The target is a DUF2787 domain-containing protein from Gammaproteobacteria.

Target sequence: MNINAVIQPAGFLLPVSLHLFELLMTEAGDIPAHKRHIPAVTLNFRDPDYSVERGGYHPVEIRLVHQEDEWCLDYATDFGYVGTVYPELEKIIDISWSQGYVWHCRTGDMSQRDARELYKLWERNFLSYHACGVYTTHVLWES

Starting antibody Fv, numbered sequentially along each chain: VH: QVQLVQSGAEVKKPGASVKVSCKAFGYGFTIPLLHWVRQAPGQGLEWVGWINPKTGITNYAQKFQGRVTMTRDTSISTAYMELSRLRSDDTAVYYCARMSGTARAGDIWGQGTMVTVSS VL: DIQMTQSPSSVSASVGDRVTIACRASESIFFSVNWYQQRPGKAPQLLIYAADKLQSGVPSRFSGSGSGTDFTLTINSLQPEDFATYYCQQGASLPLTFGGGTKLEIK

Co-folded model of the target and the binder:
């Protein structure tokens, strides 16, 4: 089952799966007891062995914000090493529900049709990589 | 030198099982996923599945689910693929390959293991 | 499953020729296509990854292009050692799938 999530303010929808939300809430765990009004949580998924020389799995950062008693996706960003002389870790895919865009480093901002196709492919891969155990997950509850 | 070295050719009868080994040299065996791909004589390439050597977690193509088992022994940097209930159309060269990154590109391949299934 | 349709199935060319091989995915795979060379009796060897990136040690006469569903491998100035079968492969989604291959024969 897929749950569409609106890209604001652009107004188009991405097919976010229930599995992704379940994964994120499971990885986030319980809200810290001392934080009554938590505005956001950021999850960072890292392959600790990812490097230019070895390859590996791109780091992923996903932020959820708490709005009106619900957790909503804020952004999801996929990073990779770019450059031949001085490779640096840079954004490869940037999905912003709150700022209204889907962006790929090789194409720029994307139409609704292309964004939906990119998202489906990206989510399938992310879930597959998580299931195969390639990530170390770091959780930051913001206050 | 980075390489994958596979076990030798096998001849099997229908209904039997075969276990092919793939030993890694020159890189951190547990880091990349290890894939298995086969090629029937005169035919193209067909993905069988992968194993995460660190965790032992596997993913098999639906066609092979229930007949294939992939395992590894990290102490000797060796992966195994076992295919059971062999049929004549399982006759193929079986390759192990290191594939990594989001493009899942196979940059290192074993030399291949010919498995022949005949009565 | 994502189907990879490769054409032509074979091509005959002379040393020095430019050869182009096409590969089409049944749905968008963006840039997640890899190209391999397979010489008779040998394992596949990676030429191009992620549509257009040249693998280390591969001669610059090989190049790849395309995005989305349509991809090409180009060999500029064909050499005698380029006699082989060439495969495209999508890495975008499991199961990984390969094109049917293009056999390059040297005249």
């Amino acid at each position: 089952m897929n749950i569409n999530a609106v890209i604001q303010p652009a107004g188009f929808l991405l097919p976010v799966s229930l599995h992704l939300f379940e994964l994120l809430m499971t990885e986030a765990g319980d809200i810290p007891a001392h934080k009554r009004h938590i505005p956001a949580v950021t999850l960072n998924f890292r392959d600790p062995d990812y490097s230019v020389e070895r390859g590996g799995y791109h780091p992923v950062e996903i932020r959820l914000v708490h709005q009106e008693d619900e957790w909503c996706l804020d952004y999801a960003t996929d990073f990779g090493y770019v450059g031949t002389v001085y490779p640096e870790l840079e954004k490869i895919i940037d999905i912003s529900w709150s700022q209204g865009y889907v962006w790929h480093c090789r194409t720029g901002d994307m139409s609704q049709r292309d964004a939906r196709e990119l998202y489906k492919l990206w989510e399938r891969n992310f879930l597959s990589y998580h299931a195969c155990g390639v990530y170390t997950t770091h959780v930051l509850w913001e206050s | 030198q980075v390489q994958l070295v596979q076990s030798g050719a096998e001849v099997k009868k229908p209904g039997a099982s075969v276990k092919v080994s793939c030993k890694a040299f020159g890189y951190g065996f547990t880091i990349p996923l290890l894939h298995w791909v086969r090629q029937a004589p005169g035919q193209g390439l067909e993905w069988v599945g992968w194993i995460n050597p660190k965790t032992g977690i596997t993913n098999y193509a639906q066609k092979f689910q229930g007949r294939v088992t992939m395992t590894r022994d990290t102490s000797i940097s060796t992966a195994y693929m076992e295919l059971s209930r062999l049929r004549s159309d399982d006759t193929a060269v079986y390759y192990c390959a290191r594939m990594s990154g989001t493009a899942r590109a196979g940059d290192i391949w074993g030399q291949g293991t010919m498995v022949t299934v005949s009565s | 499953d994502i189907q990879m349709t490769q054409s032509p199935s074979s091509v005959s060319a002379s040393v020095g020729d430019r050869v182009t091989i096409a590969c089409r995915a049944s749905e968008s795979i963006f840039f997640s296509v890899n190209w391999y060379q397979q010489r008779p009796g040998k394992a596949p060897q990676l030429l191009i990854y992620a549509a257009d990136k040249l693998q280390s040690g591969v001669p610059s006469r090989f190049s790849g292009s395309g995005s989305g569903t349509d991809f090409t491998l180009t060999i500029n100035s064909l050499q005698p050692e380029d006699f082989a079968t060439y495969y495209c492969q999508q890495g975008a989604s499991l199961p990984l799938t390969f094109g049917g291959g293009t056999k390059l024969e040297i005249k």

All structures and binding outcomes described here are computational predictions, not measurements.

The first variant, VL Ser93→Val, ranks lower than the starting design, which remains the parent sequence. The serine only grazes target Leu121, Arg124 and Asn125. Branched valine may fit poorly against this helix, but the modelled complex is too uncertain to show why.

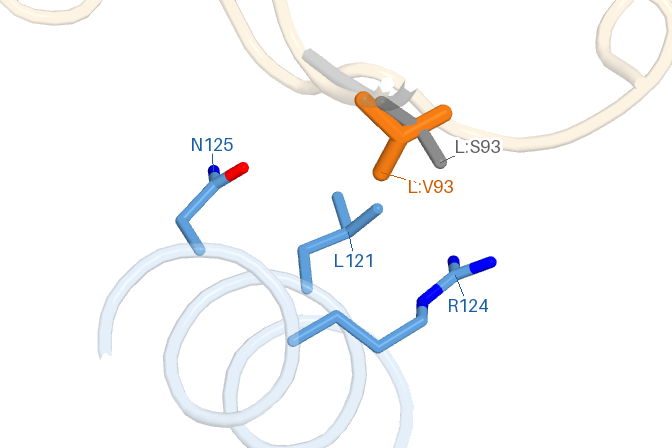
VL Ser93→Val beside target Leu121, Arg124 and Asn125, with the old side chain gray, the new one orange and target residues blue. Dashes in these pictures mark polar contacts in a single prediction; the text goes by what most predictions agree on, which may be fewer bonds.

With VH Arg104→His, predicted affinity rises sharply. The arginine in CDR-H3 hydrogen-bonds to target Asn125 and lies against Tyr129. Histidine both packs against and hydrogen-bonds to that tyrosine, which also gains a contact with VH Trp50. A compact polar ring seems to suit this aromatic patch better than a long, charged chain. The swap joins the parent sequence.

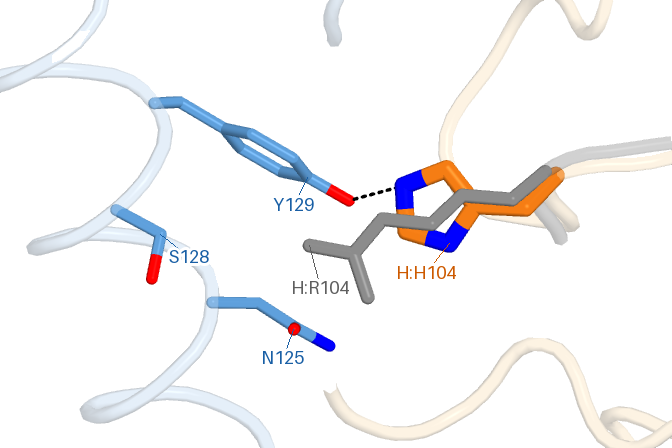
VH Arg104→His beside target Asn125, Ser128 and Tyr129.

VL Ala92→Phe is predicted to diminish binding greatly. The alanine rests on target Leu121 while its backbone hydrogen-bonds to Asn125. The variant has no reliable modelled placement, but such a close backbone approach probably leaves little room for a phenyl ring.

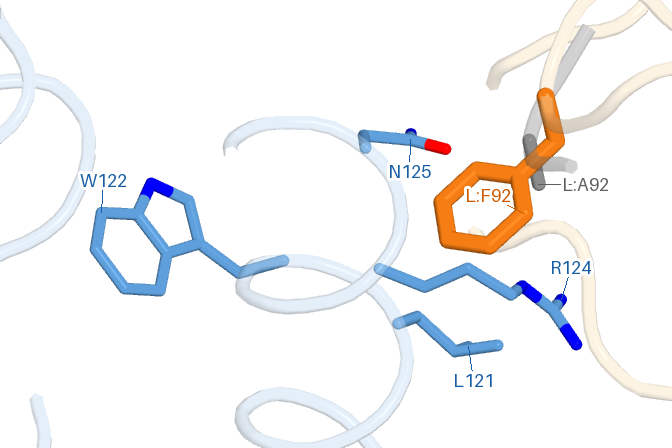
VL Ala92→Phe beside target Leu121, Trp122, Arg124 and Asn125.

The variant with VH Ile31→Asn ranks higher and becomes the parent sequence. Isoleucine in CDR-H1 touches target Asp49 and Arg54, whereas asparagine keeps only the Asp49 contact. The contacts alone do not explain the gain, although an amide plausibly suits this charged loop better than a hydrocarbon.

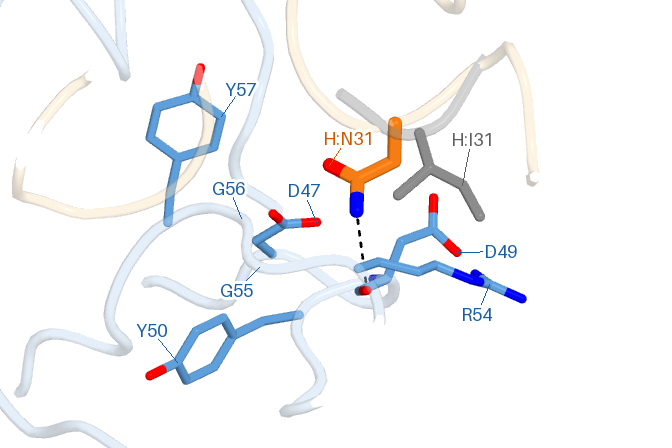
VH Ile31→Asn near target Asp47, Asp49, Arg54 and Tyr57.

After VH Thr55→Lys, predicted affinity falls steeply. The threonine in CDR-H2 hydrogen-bonds to the backbone of target Cys132 and touches Gly133. Lysine retains the glycine contact without the bond, and VH Trp50 loses its packing against target Tyr129. The lysine amine probably sits too far out to replace a short hydroxyl.

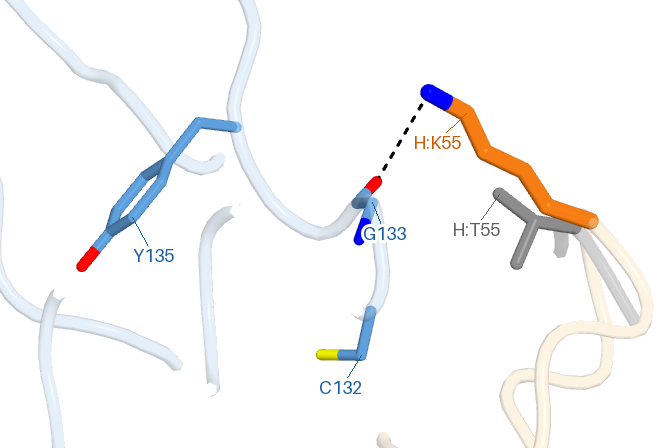
VH Thr55→Lys beside target Cys132, Gly133 and Tyr135.

VL Asp52→Asn leaves predicted affinity essentially unchanged. A salt bridge to target Arg106 becomes a hydrogen bond, suggesting that a neutral polar partner serves this arginine about as well as a charged one. The parent sequence keeps aspartate.

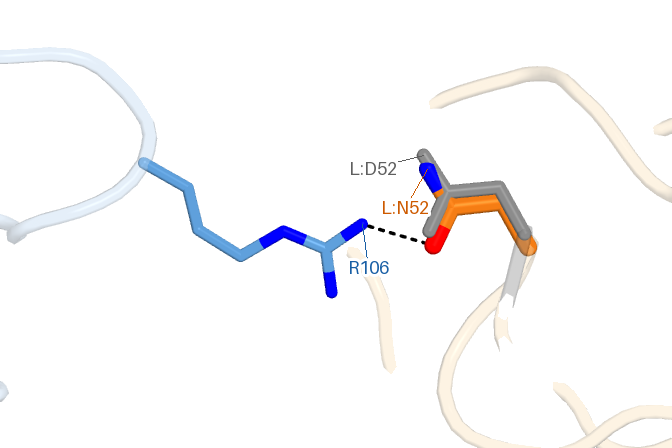
VL Asp52→Asn beside target Arg106.

The swap VL Ser93→Leu ranks lower. In the current parent sequence, the serine hydrogen-bonds to target Arg124. Leucine instead lies against target Leu121 and Arg124, while VH Thr55 loses contact with target Gly133. The added nonpolar surface apparently does not repay these losses.

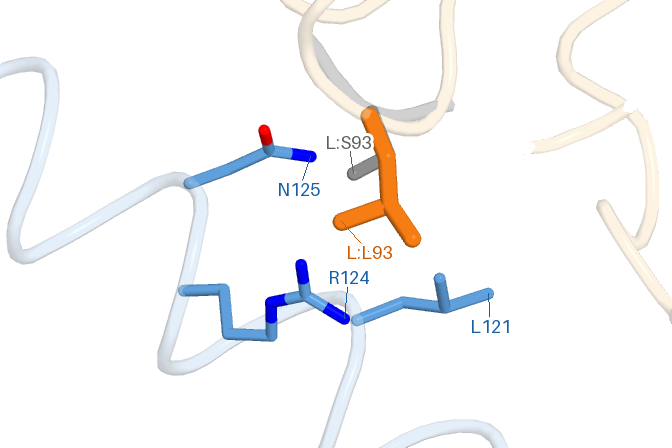
VL Ser93→Leu beside target Leu121, Arg124 and Asn125.

Together, VH Asn31→Val and VH Thr102→Asp are predicted to diminish binding markedly. Valine keeps the contact with target Asp49 and adds Arg54, and aspartate touches target His58 as threonine does. VH Leu33 gains a backbone hydrogen bond to target Tyr57 but loses its packing against Cys132. Returning a hydrophobic residue to the charged loop may be costly, though neither swap is tested alone.

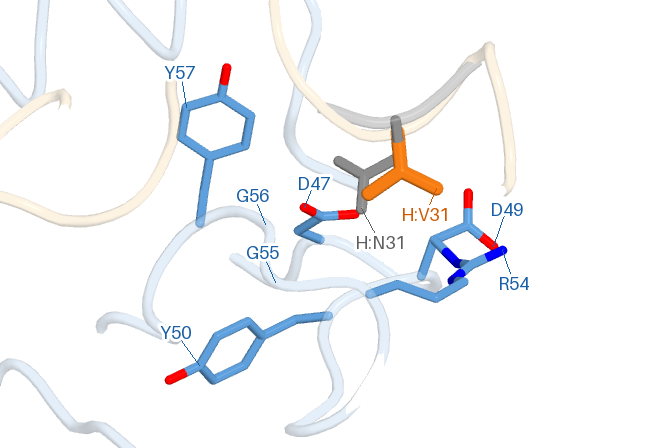
VH Asn31→Val near target Asp47, Asp49, Arg54 and Tyr57.

A variant combining VL Asp52→Pro and VL Ser93→Met ranks far lower. It removes the side chains that form a salt bridge with target Arg106 and a hydrogen bond with Arg124, and its own contacts cannot be trusted. Losing these polar partners could matter, as could proline's constraint on the backbone, but the effects cannot be separated.

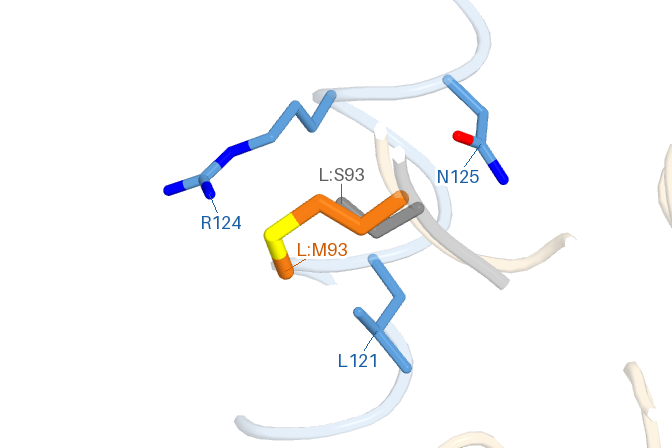
VL Ser93→Met beside target Leu121, Arg124 and Asn125.

With VH Asn52→Ile, predicted affinity falls a long way. The asparagine hydrogen-bonds to the backbone of target Cys132, which an isoleucine side chain cannot do. That is a likely cause, although no dependable complex emerges to confirm it.

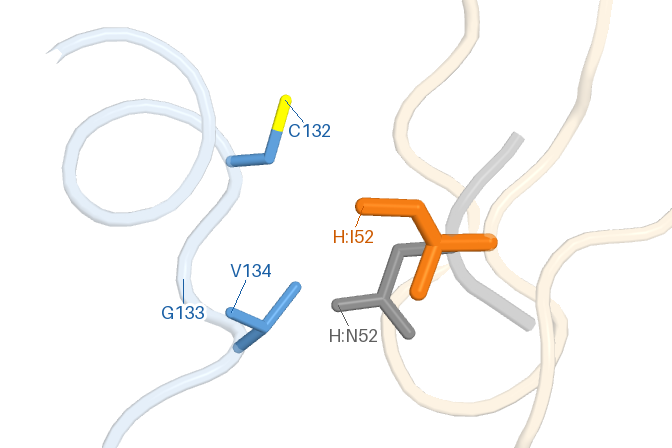
VH Asn52→Ile beside target Cys132, Gly133 and Val134.

VL Phe30→Trp ranks much lower. The phenylalanine in CDR-L1 sits against target Met110, Glu117, Leu118 and Leu121, a largely hydrophobic patch. Tryptophan keeps Met110 and Leu118 and reaches Asp114, but gives up Glu117 and Leu121. Although VL Ser93 gains packing against target Arg124, the larger ring seems to fit the patch poorly.

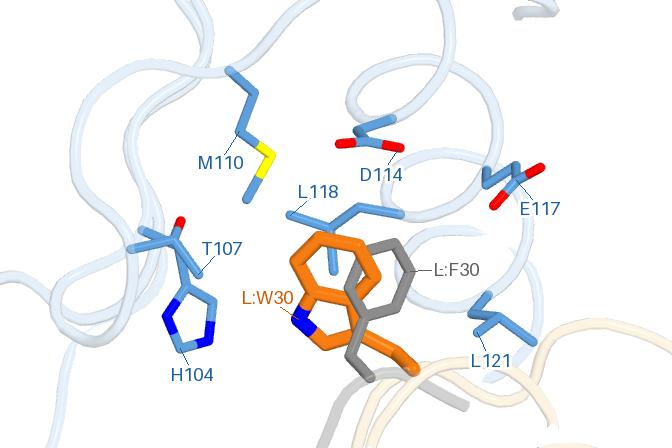
VL Phe30→Trp among target Met110, Asp114, Glu117, Leu118 and Leu121.

At the same position, VL Phe30→Val is predicted to diminish binding severely. The variant cannot be placed with confidence, and valine is probably too short to span the surface from target Met110 to Leu121. With both a larger and a smaller residue faring badly, shape appears to matter beyond hydrophobicity alone.

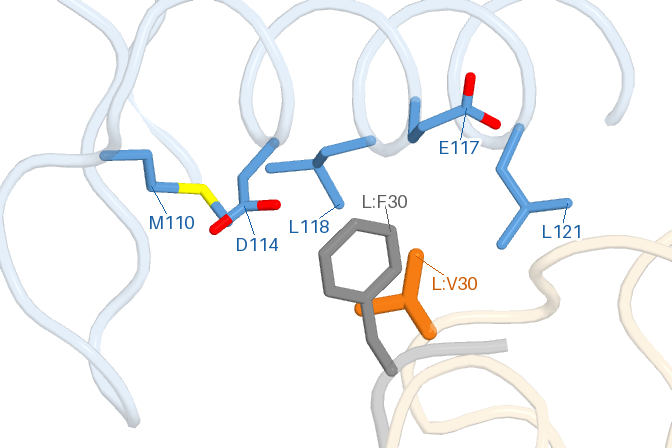
VL Phe30→Val among target Met110, Asp114, Glu117, Leu118 and Leu121.

For VH Thr55→Ser, predicted affinity falls. Serine preserves the hydrogen bond to the backbone of target Cys132 but loses the Gly133 contact, suggesting that threonine's methyl group contributes useful packing. The larger penalty for lysine is consistent with the bond mattering more.

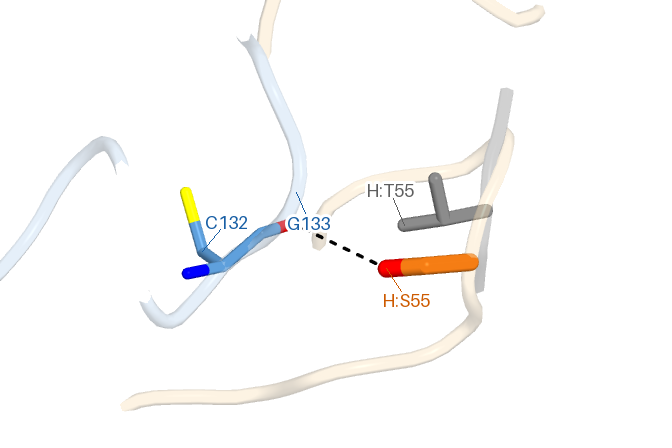
VH Thr55→Ser beside target Cys132 and Gly133.

Pairing VH Thr102→Asp with VH Ala105→Arg is predicted to boost binding greatly, and both swaps enter the parent sequence. Threonine's packing against target His58 gives way to aspartate's faint contacts with Gly56 and His58. Arginine just brushes target Gly55, where alanine has no consistent partner.

The clearer changes lie in CDR-H1. VH Thr30 gains hydrogen bonds to target Asp49 and Arg54, and VH Asn31 shifts its packing from target Asp49 to Asp47. Elsewhere, VH Thr55 loses target Gly133. The pair may therefore act indirectly, by changing how the antibody sits. Because the aspartate also appears in a much poorer variant and the arginine is never tested alone, neither can take sole credit.

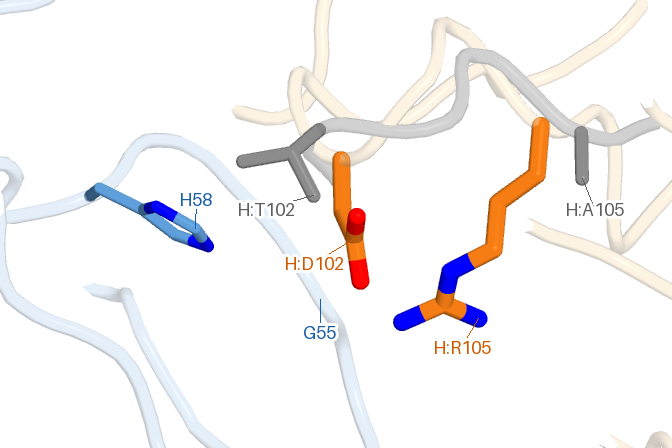
VH Thr102→Asp and VH Ala105→Arg near target Gly55 and His58.

The variant with VH Gly28→Asp and VH Ile57→Val ranks far lower. The glycine backbone hydrogen-bonds to target Arg54, whereas aspartate brings a negative charge close to target Asp49. VH Thr30 loses its bonds to both residues, and VH Asn31 slips from target Asp47 back to Asp49. Valine touches target Cys132 just as isoleucine does, so charge repulsion is a plausible explanation, though not an isolated one.

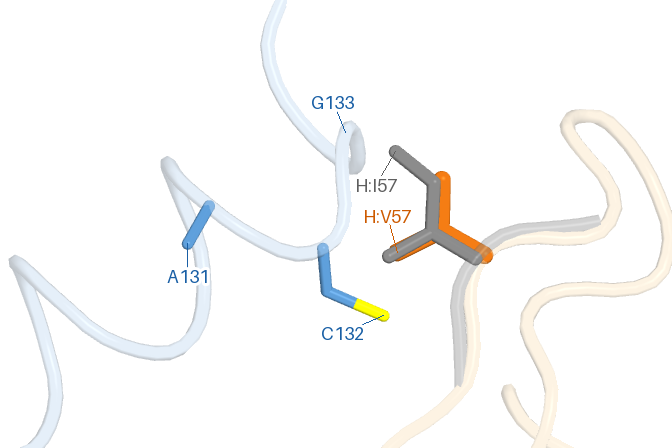
VH Ile57→Val beside target Ala131, Cys132 and Gly133.

With VH Gly101→Ser, predicted affinity falls. The glycine backbone hydrogen-bonds to target Gly56 and Tyr129. Serine keeps the first bond, adds bonds to the backbone of target Gly56 and His58, and touches Tyr57 and Tyr129. VH Thr55, Ser100 and Asp102 also gain contacts. However, the bond to target Tyr129 disappears, as do the VH Thr30 bonds and the packing of VH Asn31 against target Asp47. The local gains seem not to offset the disturbance to CDR-H1.

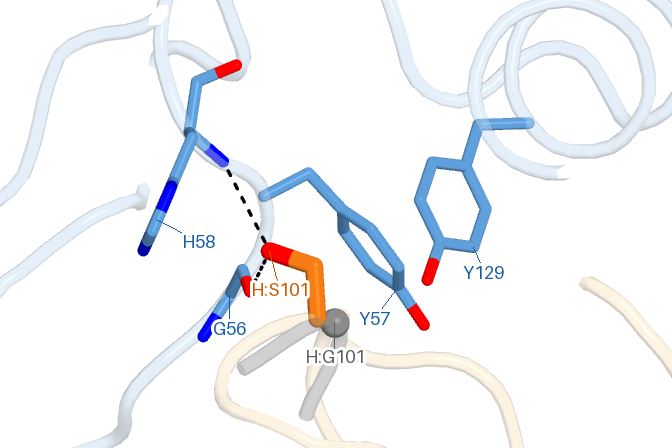
VH Gly101→Ser beside target Gly56, Tyr57, His58 and Tyr129.

VH Asn31→Phe is predicted to diminish binding. In this parent sequence, the asparagine hydrogen-bonds to target Asp47 and the backbone of Val134, packs against both and Tyr57, and bonds through its own backbone to Arg54. Phenylalanine merely skims that arginine. Hydrogen bonds from VH Gly28, Thr30 and Leu33 to target Arg54, Asp49 and Tyr57, respectively, also vanish. A bulky nonpolar ring apparently cannot support this network.

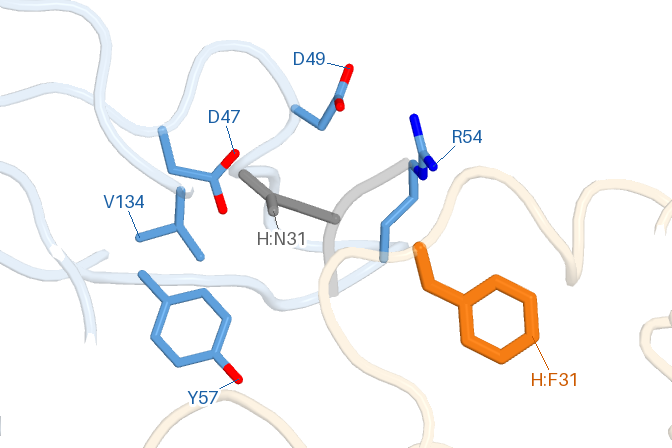
VH Asn31→Phe near target Asp47, Asp49, Arg54, Tyr57 and Val134.

The best design carries VH Ile31→Asn, Thr102→Asp, Arg104→His and Ala105→Arg, with VL unchanged. It ranks far higher than the start, and its interface is predicted with confidence.

Final sequence: VH: QVQLVQSGAEVKKPGASVKVSCKAFGYGFTNPLLHWVRQAPGQGLEWVGWINPKTGITNYAQKFQGRVTMTRDTSISTAYMELSRLRSDDTAVYYCARMSGDAHRGDIWGQGTMVTVSS VL: DIQMTQSPSSVSASVGDRVTIACRASESIFFSVNWYQQRPGKAPQLLIYAADKLQSGVPSRFSGSGSGTDFTLTINSLQPEDFATYYCQQGASLPLTFGGGTKLEIK

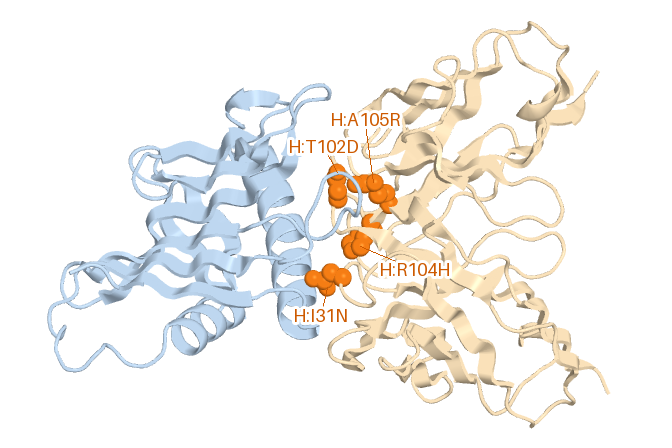
The whole final complex, with the target pale blue, the binder pale orange and side chains that differ from the start as orange spheres.

Against the target's charged loop around Asp47, Asp49 and Arg54, the predictions favor small residues that form hydrogen bonds: VH Gly28, Thr30 and Asn31. At target Tyr129, they favor a compact polar ring, VH His104, supported by VH Trp50 and the backbone of VH Gly101. VH Asp102 and Arg105 are favored as a pair, despite little direct contact. The backbone of target Cys132 is best served by the short polar side chains of VH Asn52 and Thr55.

In VL, the predictions favor Phe30 on the hydrophobic patch around target Leu118 and Leu121, small Ala92 and Ser93 against the target helix, and either aspartate or asparagine at position 52 facing target Arg106. They disfavor extra bulk at close approaches, nonpolar replacements for hydrogen-bonding side chains and, probably, negative charge beside target Asp49. Even a swap that adds contacts can rank lower when the CDR-H1 network is disrupted along the way.